Mutations in a minibinder against a Flavobacteriaceae copper chaperone

The target is a copper chaperone from Flavobacteriaceae, possibly one domain of it: MRTTFEFQPKKSGINERALLDKLHNLPNIWNTTLDMDNASISFEYLTTSDLEVVRRELHELGCSVINDTGRFDIPENHP

The starting design, which is the first reference, is: SYSRKRLEAFYREVMSMFDQFAEKRGAKTRAELEAAGRTFLALLVDDLGEGQEELKAVARAATREQIEVMLAQ

Here is the predicted structure of the unmutated complex.
Amino acid sequence: MRTTFEFQPKKSGINERALLDKLHNLPNIWNTTLDMDNASISFEYLTTSDLEVVRRELHELGCSVINDTGRFDIPENHP
Amino acid sequence: SYSRKRLEAFYREVMSMFDQFAEKRGAKTRAELEAAGRTFLALLVDDLGEGQEELKAVARAATREQIEVMLAQ
């Protein structure tokens, strides 16, 4: 599945490399794209638990998630 | 139940997800891909939750097809 997280745009000095390396090292995350201009990150994930792992990692790097936008319309997105 | 169109989309999505899952783990041989398939399906089936037998059946079929696609490469 693919999704996009929007995060707080006011965290200046975000270490982009550290963020991308962190997500790259997650076992069930792939194809990460960072858009600093829109303060958003897009990635593919396996399970809903993986979404929470990414949310926590972003928070630890000072990037608080505001929005979860753009998900494939499949049962795990739509109860 | 789900429309044929939605099941076909899910089938293709599972194939793509397993391709990425197996690639990230460096699975190459049939034994490695089959082991990765069991782990992948255990995680995906658990995430689908109780019921959802139609999607679970699609997930199992798509994963097996993707294993054969990867072995043919």

All structures and binding outcomes here are computed predictions, not laboratory measurements.

The first mutant is R25K+L44R. In the binder, Arg25 on helix 1 hydrogen-bonds to the target's Asn28 and Pro27 backbone, while Leu44 on helix 2 grazes target Leu46. The mutant is predicted to be a far worse binder. It cannot be placed reliably on the target, so its contacts are unknown and neither mutation can be singled out.

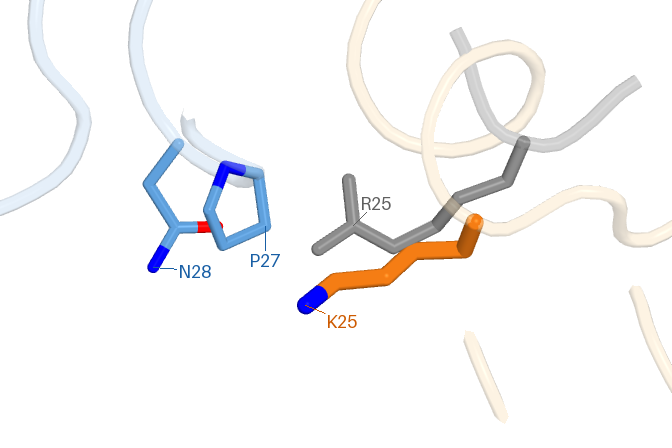
R25K beside target Pro27 and Asn28, with the old side chain gray, the new one orange and target residues blue. Only one of the repeated predictions is pictured each time, with dashes for its possible hydrogen bonds; the discussion ignores those that don't recur across predictions.

F10M+Q20M changes helix 1, where Phe10 rests against target Ile74 and Gln20 against target Trp30. Predicted engagement strengthens, and this mutant becomes the reference. Met10 makes no lasting contact, but Met20 lies against target Trp30 and Glu44 and hydrogen-bonds to Trp30 through its backbone. Binder Phe21 and Lys24 also reach Trp30, and Leu44 settles against target Leu46. Better burial of the tryptophan may explain the gain, although neither mutation is tested alone.

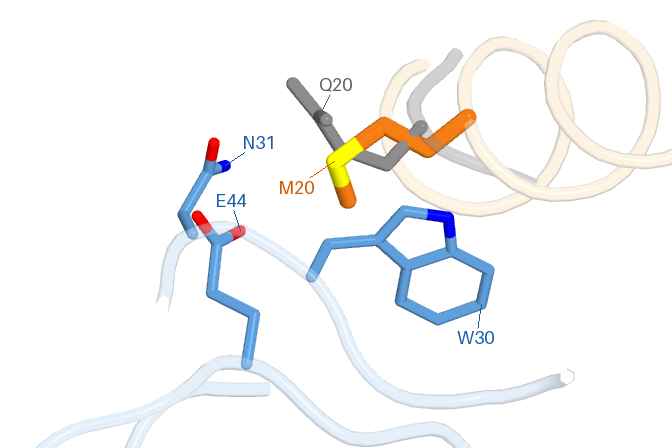
Q20M with target Trp30, Asn31 and Glu44.

S16H+A27M replaces a helix 1 serine and a loop alanine, neither in steady contact with the target. The pair improves predicted binding and is carried forward. His16 touches and hydrogen-bonds to target Glu44, which binder Met20 releases, while Met27 finds no partner. Histidine's longer polar side chain plausibly suits the carboxylate, but its contribution is not isolated.

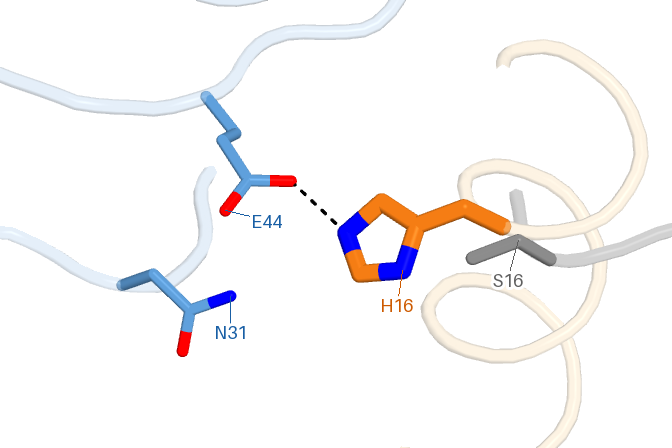
S16H with target Asn31 and Glu44.

M20F+K24L alters the Met20 contact with target Trp30 and removes a helix 1 lysine that leans on target Pro27 and hydrogen-bonds to the backbone of target His24, Leu26 and Ile29. Modelled binding drops sharply. No dependable complex emerges. Leucine's side chain cannot donate those bonds, a possible cause, though the bulkier phenylalanine may also matter.

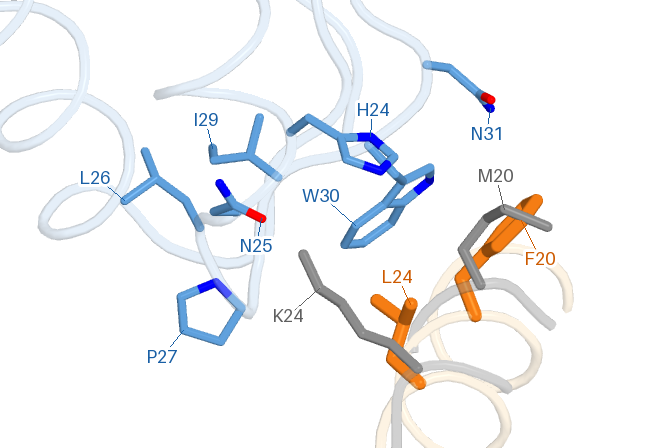
M20F+K24L with target His24, Leu26, Pro27, Ile29 and Trp30.

S1F changes the binder's first residue, which has no persistent target contact. This is probably a neutral change, and the reference stands. Phenylalanine also stays free of the target, so its ring presumably has nothing to add.

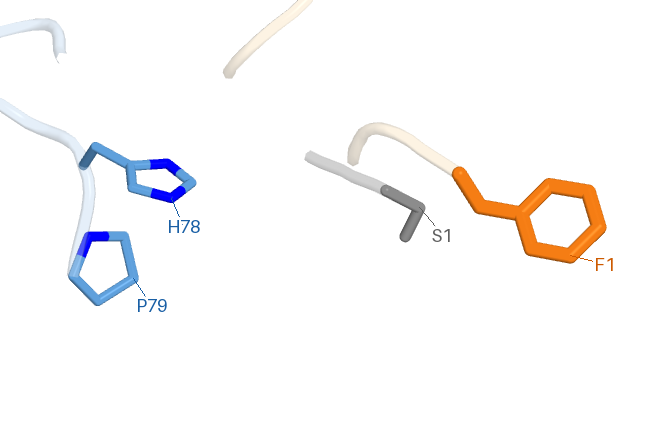
S1F with target His78 and Pro79.

K24W+L44V replaces the backbone-binding lysine and the leucine beside target Leu46. Predicted engagement weakens greatly. Trp24 still touches target Pro27 but makes none of the lysine's hydrogen bonds, and the shorter Val44 only brushes Leu46. Either loss could contribute.

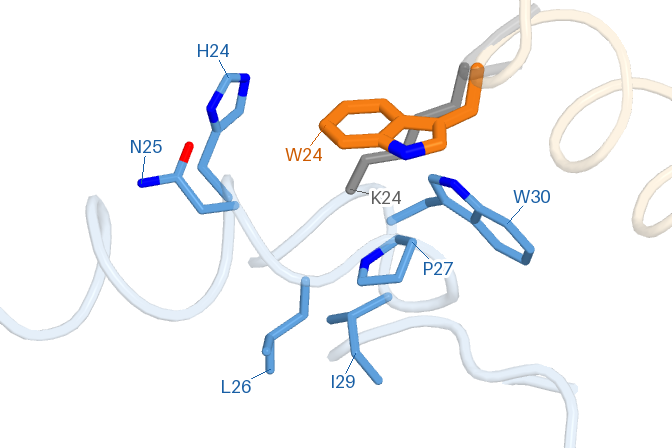
K24W with target His24, Leu26, Pro27 and Ile29.

L43Y puts an aromatic ring at a helix 2 position that contacts target Leu46. It leaves predicted binding about the same and is not kept. Tyr43 retains the contact, suggesting that the site accepts a larger side chain without rewarding it.

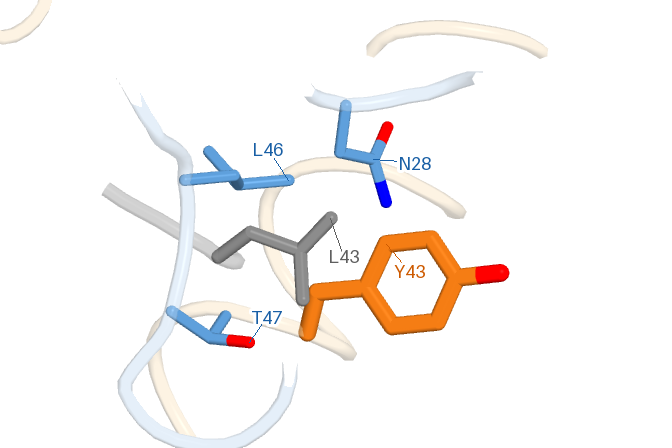
L43Y with target Asn28, Leu46 and Thr47.

E13L+K24N changes the same lysine along with helix 1 Glu13, which touches target Met1, hydrogen-bonds to its backbone and lies near the like-charged target Glu44. Computed binding falls steeply. Leu13 touches Met1 without the bond. Asn24 bonds to the target's Pro27 backbone and meets its Trp30, but loses the lysine's hydrogen bonds. Any relief of charge repulsion is apparently outweighed.

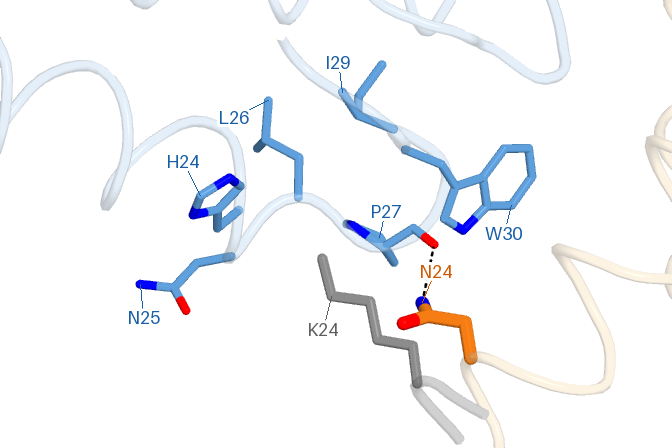
K24N with target His24, Leu26, Pro27, Ile29 and Trp30.

K24G removes only the side chain that bonds to the target backbone at His24, Leu26 and Ile29. The mutant is expected to be a far worse binder. Gly24 holds no contact, the binder shifts, and its Arg25 loses the bond to target Pro27. This isolates the importance of Lys24, which likely anchors the complex, although glycine may also weaken the helix.

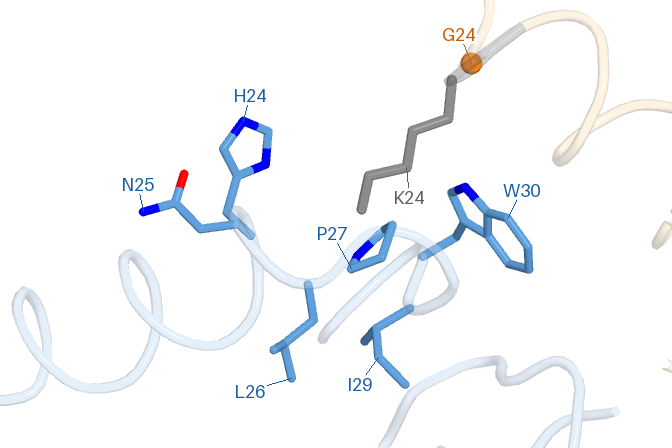
K24G with target His24, Leu26, Pro27 and Ile29.

L55N makes a helix 3 leucine polar, at a position without steady target contact in the reference. Predicted engagement wanes severely. The mutant has no reliable placement, and interface contacts do not explain why. Leu55 may instead support the binder's own fold.

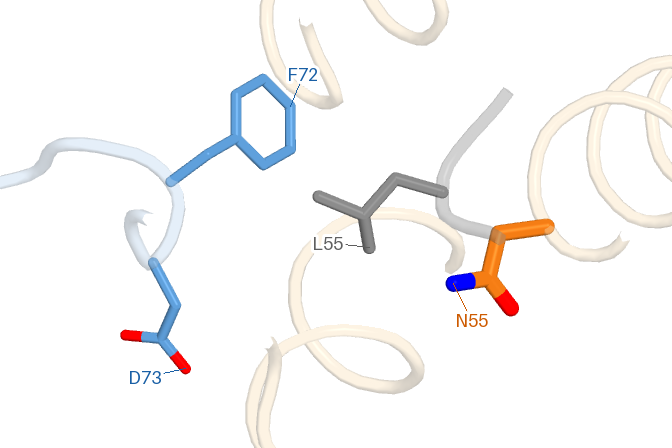
L55N, laid onto the reference pose, with target Phe72 and Asp73.

K24L+L43N puts leucine in place of the backbone-binding lysine, and asparagine where Leu43 meets target Leu46. The pair greatly impairs predicted binding. Again no trustworthy complex forms. A nonpolar group facing carbonyls and a polar one facing leucine are both plausible mismatches.

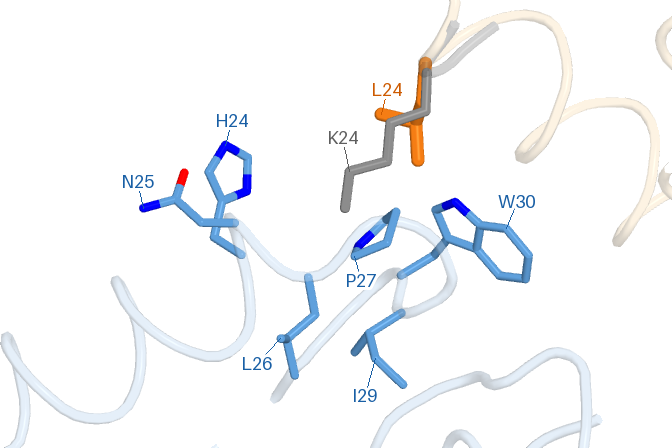
K24L, laid onto the reference pose, with target His24, Leu26, Pro27 and Ile29.

F40M replaces a helix 2 phenylalanine that sits against target Leu46. Predicted binding rises, making this mutant the reference. Met40 keeps the contact, binder Met17 joins it at Leu46, and binder Tyr2 and Arg6 now reach target Ile74. The flexible methionine may let the surfaces fit more closely than the rigid ring does.

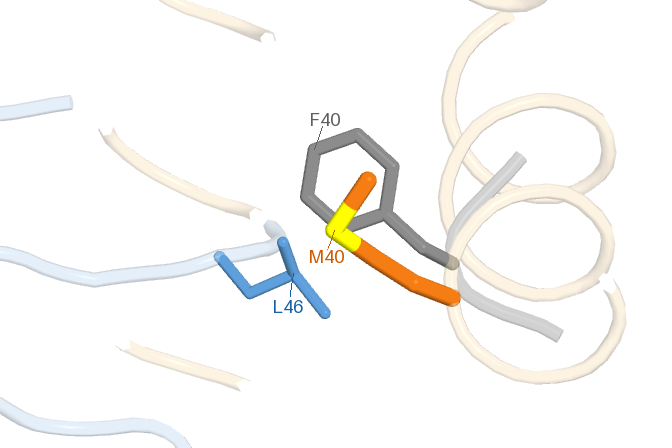
F40M with target Leu46.

K24T+L44I places branched side chains at the lysine bonded to the target backbone and the leucine touching target Leu46. This is probably a worse binder. Ile44 preserves its contact, but Thr24 only skims target Pro27 and Trp30, and binder Tyr2 and Arg6 leave target Ile74. Threonine's short reach is a likely cause, though the mutations are not separated.

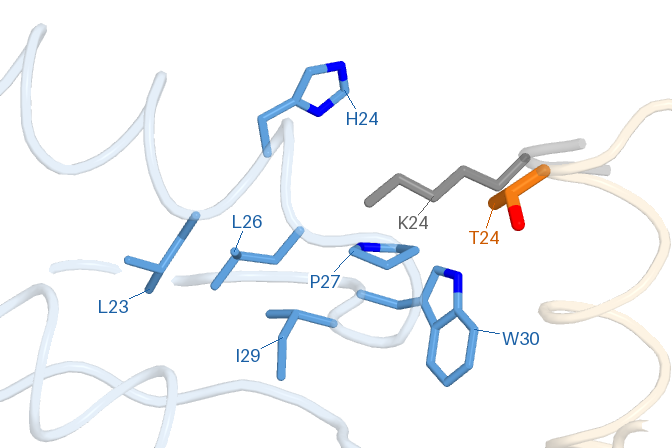
K24T with target His24, Pro27, Ile29 and Trp30.

R25Y replaces the arginine that lies against target Pro27 and hydrogen-bonds to its backbone and to target Asn28. Modelled engagement declines sharply. Tyr25 keeps only the backbone bond, and binder Lys24 trades its bond to target His24 for one to Pro27. Arginine's long, flexible donor side chain seems to fit this loop and help position the lysine.

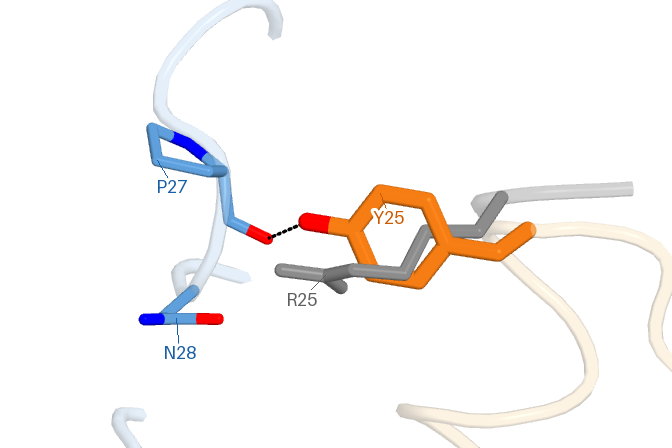
R25Y with target Pro27 and Asn28.

K24T+L55M changes the backbone-binding lysine together with Leu55, which now touches target Ile74. The combination impairs predicted binding. Thr24 touches and hydrogen-bonds to target Trp30 in place of the lysine's partners, while binder Met55, Tyr2 and Arg6 all lack contact with Ile74. The new bond apparently cannot offset these losses.

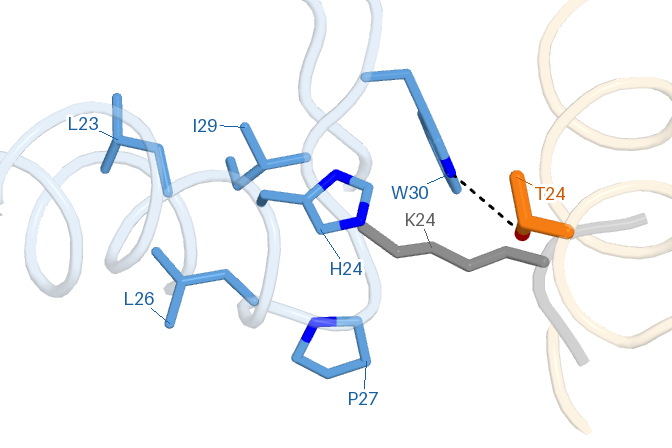
K24T with target Leu26, Pro27, Ile29 and Trp30.

Y2M+K5V alters Tyr2, a loop residue touching target Ile74, and Lys5, a helix 1 residue with no stable target contact. Predicted binding stays about level, and the reference is retained. Neither new residue engages the target, while binder Lys24 gains contact with target Trp30. The tyrosine's contact appears dispensable.

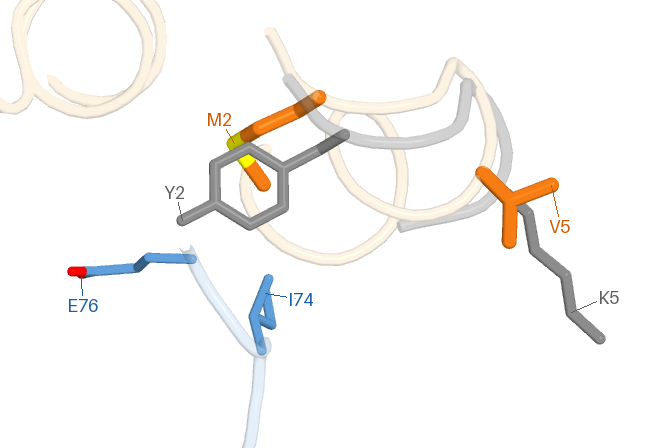
Y2M+K5V with target Ile74 and Glu76.

The best design carries F10M+S16H+Q20M+A27M+F40M and is predicted to bind far better than the start, with a confidently modelled interface: SYSRKRLEAMYREVMHMFDMFAEKRGMKTRAELEAAGRTMLALLVDDLGEGQEELKAVARAATREQIEVMLAQ

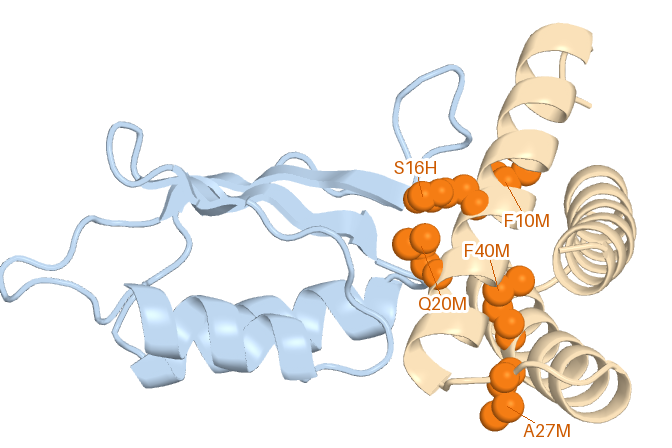
The final complex, with the target pale blue, the binder pale orange and side chains that differ from the start as orange spheres.

The predictions favor long, positively charged hydrogen-bond donors against the target stretch from His24 to Ile29, supplied by binder Lys24 and Arg25. They also favor nonpolar cover for target Trp30 and Leu46, from binder Met17, Met20, Phe21, Met40, Leu43 and Leu44, with methionine preferred over phenylalanine at position 40. Around this patch, binder Glu13, His16 and Asp47 make polar contacts with target Met1, Glu44 and Thr48, respectively, though none is tested alone. The changes tried near the binder's N terminus matter little. The predictions argue against tyrosine at binder position 25, polar asparagine at position 55, and replacing Lys24, since every mutant lacking it is expected to bind less well.